The target was bacterial ribosomal RNA large subunit methyltransferase H.

Target sequence: MKITFVAVGSVKKSSIAEASADYLKRIKRYAPVDIVEVKDEGASLKMPREDVLRKEGQRILSALGQGGYTVVLADTGSSMTSAAFSKFIEGLMNQGRKNVSFVVGGAYGLHKDVYGTADLVLSLSAMTLPHDLARLFLYEQVYRAFTIMRGEPYSH

Starting minibinder sequence: DDDDVEELLEYFLARLKGGPYRALFRRKFEKLLKRFRNSNSDFSDPEQIMILLHAFAEILDEEAQQ

The two are predicted to dock like this:
Amino acid sequence: MKITFVAVGSVKKSSIAEASADYLKRIKRYAPVDIVEVKDEGASLKMPREDVLRKEGQRILSALGQGGYTVVLADTGSSMTSAAFSKFIEGLMNQGRKNVSFVVGGAYGLHKDVYGTADLVLSLSAMTLPHDLARLFLYEQVYRAFTIMRGEPYSH
Amino acid sequence: DDDDVEELLEYFLARLKGGPYRALFRRKFEKLLKRFRNSNSDFSDPEQIMILLHAFAEILDEEAQQ
């Protein structure tokens, strides 16, 4: 099963970029990984929030493949322990799913049309994380899920 | 800020000695996130943020088991 990460914008802080590359390298040992970064609009002070969400949402929807399983990250989503998340991913693999996509929004979150594509709306934490850090934590959680699934030690 | 990272790790390690380490970690982590969001500051070492996220994930799982 291929794992696709669809995220708004690029990572600007070098520590986050390096940590991201490390987690992604670890995940790639277990599964094929695609990363799709769509253009953000959140830096514009002249654009209304709804127009930002709409434009970013259209880019996300264009980046999503057909027939895949779509997980949307949101604070309002269902929470899972690491063990439950590992079983969730394993369940998708056992169903013969070819792709799972994880969607991470920009500074203003996600447009309602993106939520409309979601097979699952997932919350990684009750604590609101900055979007760059939420993206990094998603990578950590996916890596952790594979270590649990395969009975392997978590490597630092 | 390396001092903030070291304090967070100290709170996490305090679970080995008992005490309110979850609440202390969460409060300090929230302050760190606010600073990180509002400034150009960065971690000096990507390993520090990875260790913090590992600790954060462990704390979240421990809380869910109560």

All structures and binding outcomes below were computed predictions of the interface, and none was tested by experiment.

Round 1 introduced D4M+L32E into helices 1 and 2 of the starting binder, where neither original residue had steady contact with the target. Modelled in the complex, the variant appeared to be a stronger binder, and it became the current lead. M4 packed against target K13 and I16, while E32 only grazed target H156. The pose also shifted: helix 2 lost contacts with target M127 and K13, while binder L8 reached target L133, and binder Y11 met target P130 and hydrogen-bonded to the T128 backbone. Recruitment of helix 1 may explain the gain, though neither replacement was tested alone.

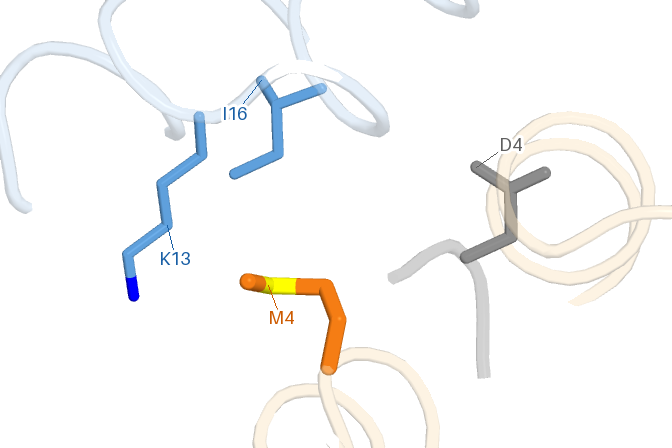
D4M near target K13 and I16, with the old binder laid onto the new pose (old side chain gray, new side chain orange, target residues blue). Only one of the repeated predictions is pictured each time, with dashes for its possible hydrogen bonds; the description keeps to bonds found in a majority of the models.

Round 2 made D45V in helix 3, where the aspartate had only brushed target S15. Compared with the current lead, the variant ranked higher for predicted binding and was carried forward. V45 rested against S15, and binder I49 gained contact with target I16, although binder M4 left target K13. A nonpolar side chain probably settled against this target helix more easily than a carboxylate, which is costly to strip of water.

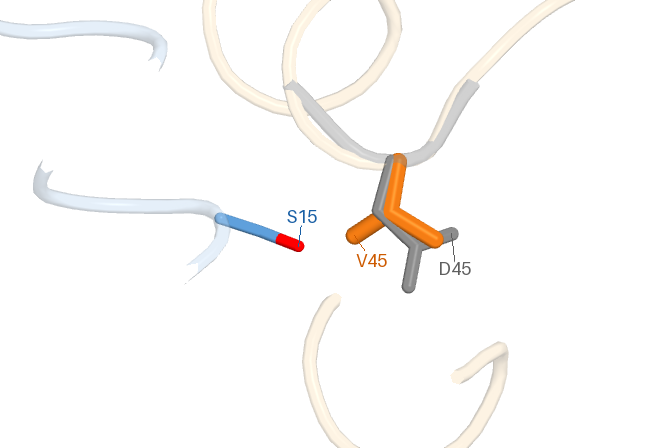
D45V beside target S15.

Round 3 combined P46A+E58D in helix 3. P46 had lain against target S15, E18 and A19, and E58 had been in marginal contact with target R144. With both installed, the design was predicted to be a superior binder and became the current lead. A46 kept the proline's partners, D58 formed a salt bridge with R144, and binder A57 gained packing against target F137. The shorter acid may have placed its charge better, but its effect could not be separated from that of the alanine.

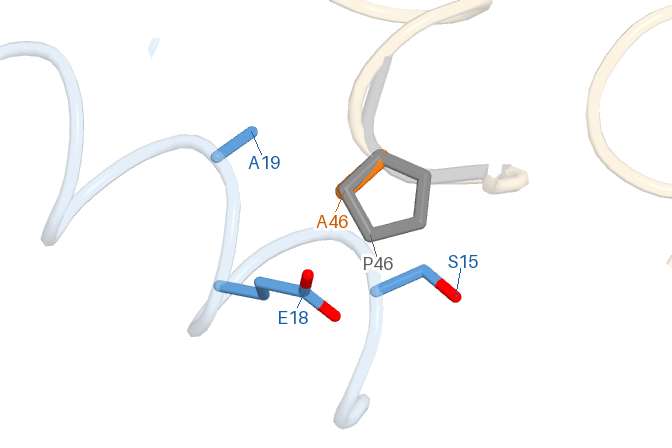
P46A with target S15, E18 and A19.

Round 4 tested R15Q+A64K. Binder R15, in helix 1, had skimmed target S125 and T128, and A64, late in helix 3, had skimmed target T81. The variant was computed to perform better than the current lead, and both replacements were kept. Q15 hydrogen-bonded to target S125 and the M127 backbone and packed against S125 and L129. K64 hydrogen-bonded to the backbone of target M80 and lay along M80 and T81. Both side chains offered hydrogen-bond donors to target loops, which plausibly outweighed the loss of the bond between binder Y11 and target T128.

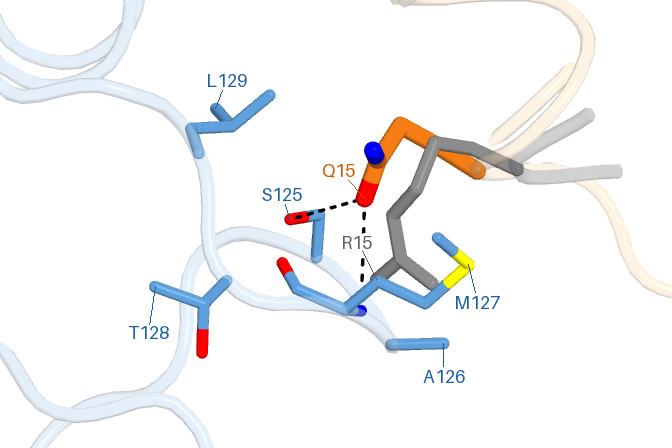
R15Q alongside the target loop from S125 to L129.

Round 5 made L60F+K64E. L60 had packed against target F137, and K64 had engaged target M80 and T81. Predicted binding was severely impaired, and the round 4 design remained the current lead. F60 contacted target S125 instead of F137, and E64 traded the lysine's contacts for a hydrogen bond to target S79. The ring may have fitted poorly in the leucine's place, and glutamate cannot donate a hydrogen bond to a backbone carbonyl, so either replacement could have been responsible.

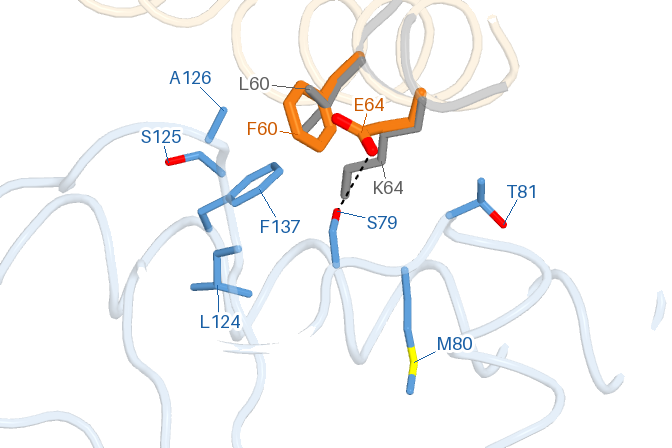
L60F+K64E with target S79, M80, T81, S125 and F137.

Round 6 tested D1G+A57G. The N-terminal D1 had no steady target contact, whereas A57 sat against target F137 and R144. The pair was roughly neutral for predicted affinity and was not kept. G1 stayed clear of the target, G57 only grazed target Q141 and R144, and binder K64 gained a hydrogen bond to the backbone of target L124. The alanine's methyl group seemed dispensable, or its loss was offset by the new bond.

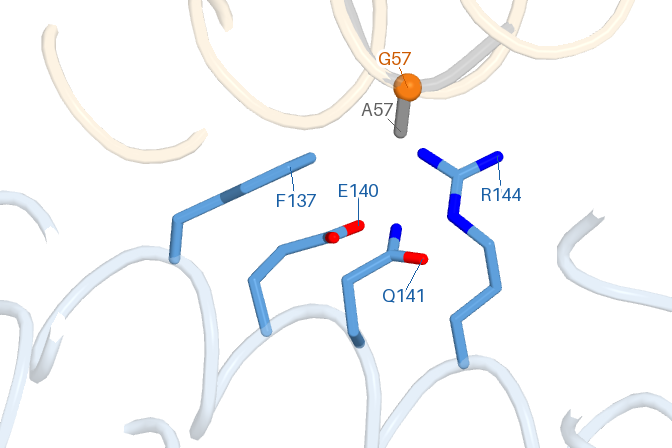
A57G with target F137, E140, Q141 and R144.

Round 7 introduced F56N+A57S in helix 3. Both original residues had contacted target F137, and A57 also touched target R144. In the model the variant appeared to be a far weaker binder, and it was discarded. It could not be placed reliably on the target, so no new contacts could be assigned. Putting polar side chains against the F137 ring probably undermined a hydrophobic part of the interface.

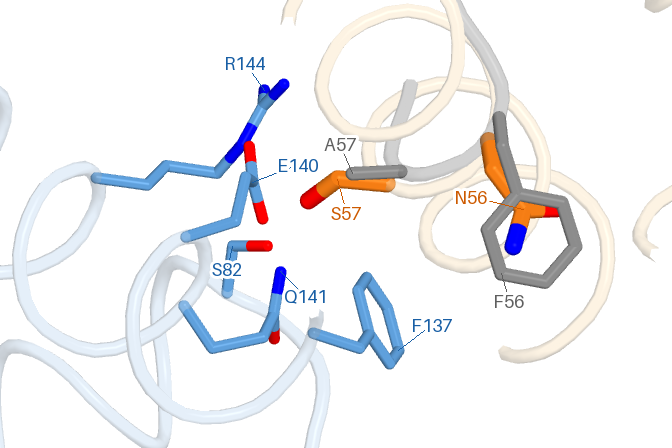
F56N+A57S laid onto the earlier design's pose, near target S82, F137, E140, Q141 and R144.

Round 8 combined L8F+A57R. L8 had packed against target I16 and L133, and A57 against target F137 and R144. Set beside the current lead, the variant ranked far lower for predicted binding and was dropped. F8 kept the leucine's partners. R57 hydrogen-bonded to target S82, Q141 and the backbones of M80 and L124, yet binder F12 and Q15 lost their packing against target L129. Added bulk at either site may have disturbed the binder's seating more than the new bonds could repay.

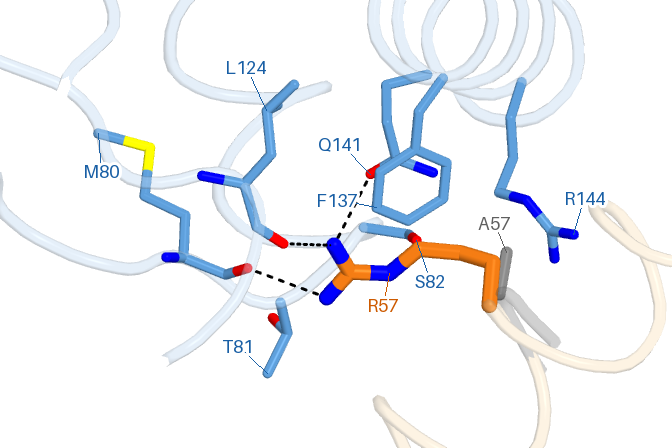
A57R among target M80, S82, L124, F137, Q141 and R144.

Round 9 made A57I+L60K, where both original residues had touched target F137 and A57 also met target R144. With these installed, the design was expected to be a far inferior binder and was not retained. I57 kept the alanine's partners, but K60 had no steady target contact, and helix 1 lost packing against target L129 and P130. Loss of the leucine's hydrophobic contact and crowding by the branched isoleucine were both plausible causes.

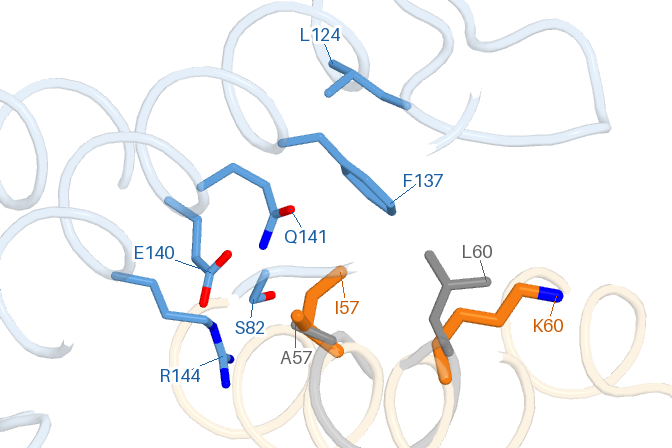
A57I+L60K with target S82, L124, F137 and R144.

Round 10 tested F56L alone, at a residue that had rested against target F137. The variant was predicted to perform worse than the current lead and was set aside. L56 contacted target M127 instead, while binder L8 and I49 lost contact with target I16, and I49 also left target A19. Because leucine is also nonpolar, the size or aromatic shape of phenylalanine probably mattered beyond its hydrophobicity.

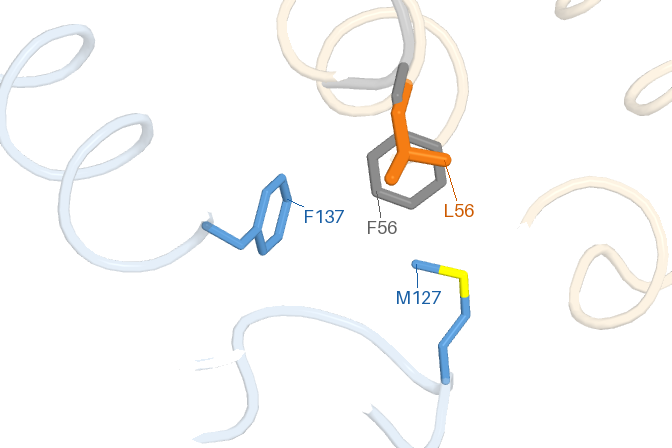
F56L with target M127 and F137.

Round 11 introduced A46S+D61E. A46 had lain against target S15, E18 and A19. D61 had packed against target T81 and S82 and hydrogen-bonded to the side chain and backbone of S82. Computed binding was greatly impaired, and the current lead stood. S46 lost contact with S15, and binder L8 and I49 left target I16, but E61 kept the aspartate's interactions. These modest contact changes did not clearly explain so large a decline.

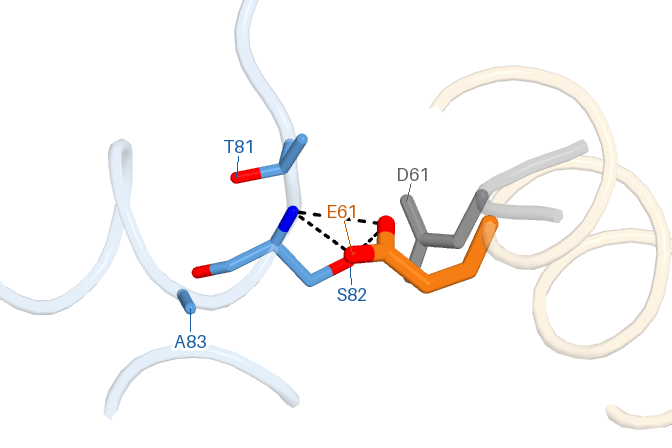
D61E beside target T81, S82 and A83.

Round 12 combined I49Y+D61M. I49 had packed against target S15, I16 and A19, and D61 had hydrogen-bonded to target S82. The pair sharply reduced predicted affinity and was rejected. No dependable bound arrangement emerged. Tyrosine may have been too large for the isoleucine's site, and methionine could not be expected to reproduce the aspartate's hydrogen bonds.

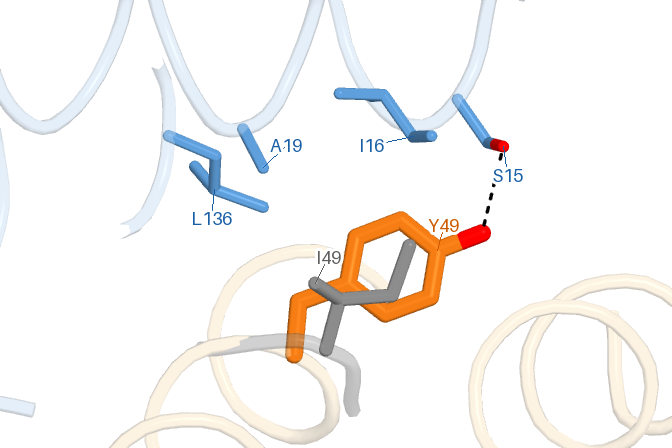
I49Y with target S15, I16, A19 and L136.

Round 13 made V45M+L60T, at residues that had contacted target S15 and F137, respectively. The modelled complex suggested a much weaker binder, and neither replacement was kept. M45 still lay against S15, but T60 scarcely reached F137, and binder L8 and I49 lost contact with target I16. The shorter, more polar threonine was a plausible cause, although a cost from methionine could not be excluded.

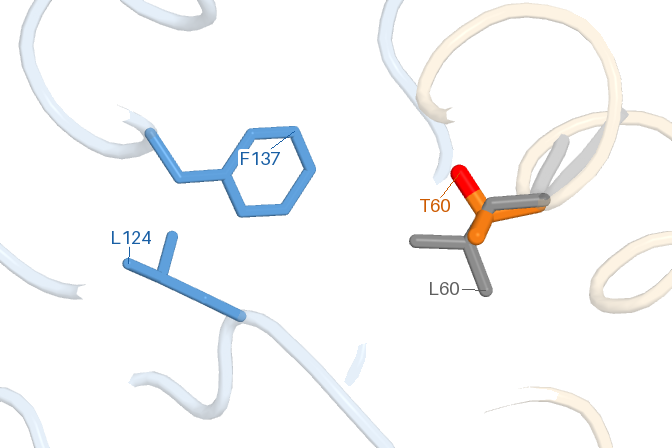
L60T with target L124 and F137.

Round 14 tested Y11N in helix 1, where the tyrosine had packed against target P130 and L133. The variant ranked about level with the current lead for predicted binding and was not adopted. N11 kept only the L133 contact. Meanwhile binder E7 formed a salt bridge with target K13, binder M4 also met K13, and binder F12 reached target F137. These gains may have compensated for the missing ring.

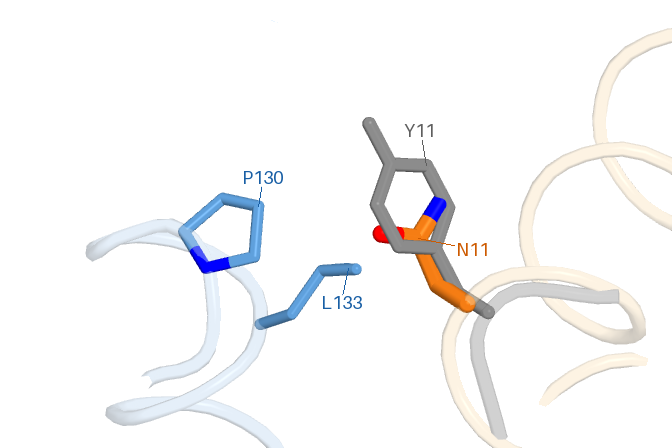
Y11N with target P130 and L133.

Round 15 made D1G alone, at a residue with no steady target contact. With it installed, the design was predicted to be an essentially equivalent binder, and the current lead stayed. G1 likewise made no steady contact, as might be expected of a free terminus. This suggested that A57G had also been close to neutral in round 6.

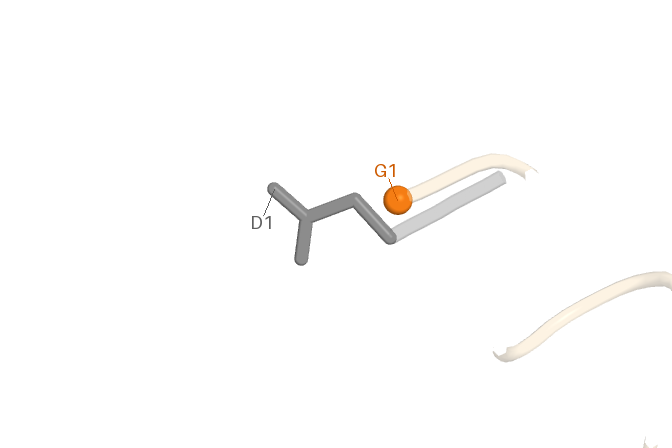
D1G, with no target residue near enough to be drawn.

Round 16 introduced M4V. In the current lead, M4 had only brushed target S15. The variant was computed to perform on a par with that design and was not carried forward. V4 lightly touched target K13 and S15, and binder F12 gained contact with target F137. Position 4 had apparently become peripheral, despite its packing in round 1.

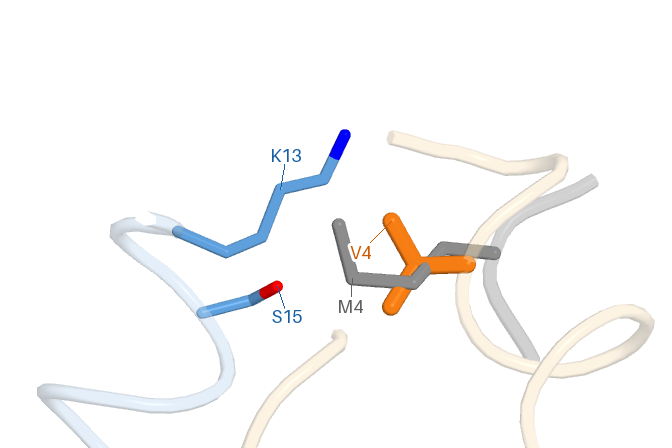
M4V near target K13 and S15.

Round 17 combined L60R+D61N. L60 had rested against target F137, and D61 had engaged target T81 and S82. Predicted binding was strongly impaired, and the variant was dropped. R60 still touched F137 and added a hydrogen bond to the backbone of target L124. N61 kept the bonds to S82 but lost T81, and binder L8 and I49 left target I16. Placing a charge beside F137 or removing one beside S82 may have been costly, but the contacts did not settle the cause.

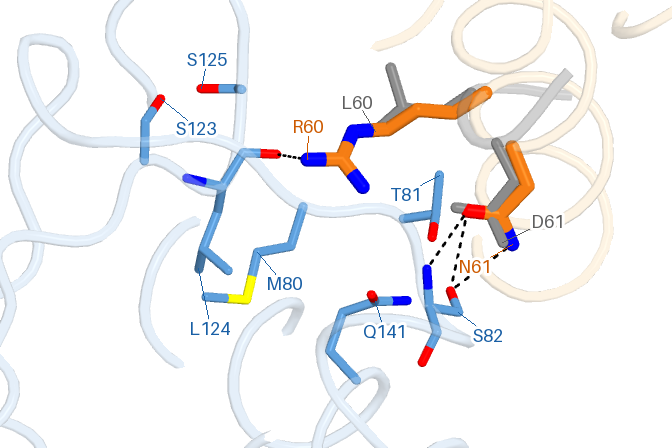
L60R+D61N with target T81, S82, L124 and neighboring residues.

The best design overall was that of round 4, which carried D4M+R15Q+L32E+D45V+P46A+E58D+A64K. It was predicted to bind far better than the starting design, and its interface was modelled with confidence.

Final sequence: DDDMVEELLEYFLAQLKGGPYRALFRRKFEKELKRFRNSNSDFSVAEQIMILLHAFADILDEEKQQ

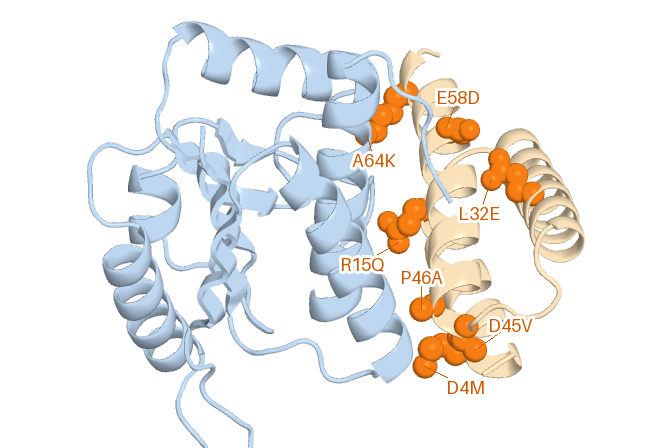
The whole final complex, with the target pale blue, the binder pale orange and the side chains that differ from the start as orange spheres.

Taken together, the predictions favored a binder that laid a largely nonpolar face of helix 3 across the target. Binder V45, A46 and I49 covered the target helix from S15 to A19. Binder M50 and L53, which were never varied, met target Y23 and its surroundings, and L53 joined binder F56, A57 and L60 around target F137. Phenylalanine was preferred to leucine at position 56. Position 57 accepted alanine or glycine, and position 60 appeared best as leucine. In helix 1, binder L8, Y11 and F12 added packing around target L133, although Y11N was tolerated, as were the replacements D1G and M4V.

Around this core, the predictions favored designs with well-placed polar side chains: binder Q15 at target S125 and the M127 backbone, binder D58 at target R144, binder D61 at target S82, and binder K64 at the backbone of target M80. They disfavored every variant that enlarged binder A57 or replaced L60 or D61, as well as those carrying I49Y or K64E, although each of these replacements came paired with another and could not be blamed alone. New hydrogen bonds were no assurance of better predicted binding when packing was lost elsewhere.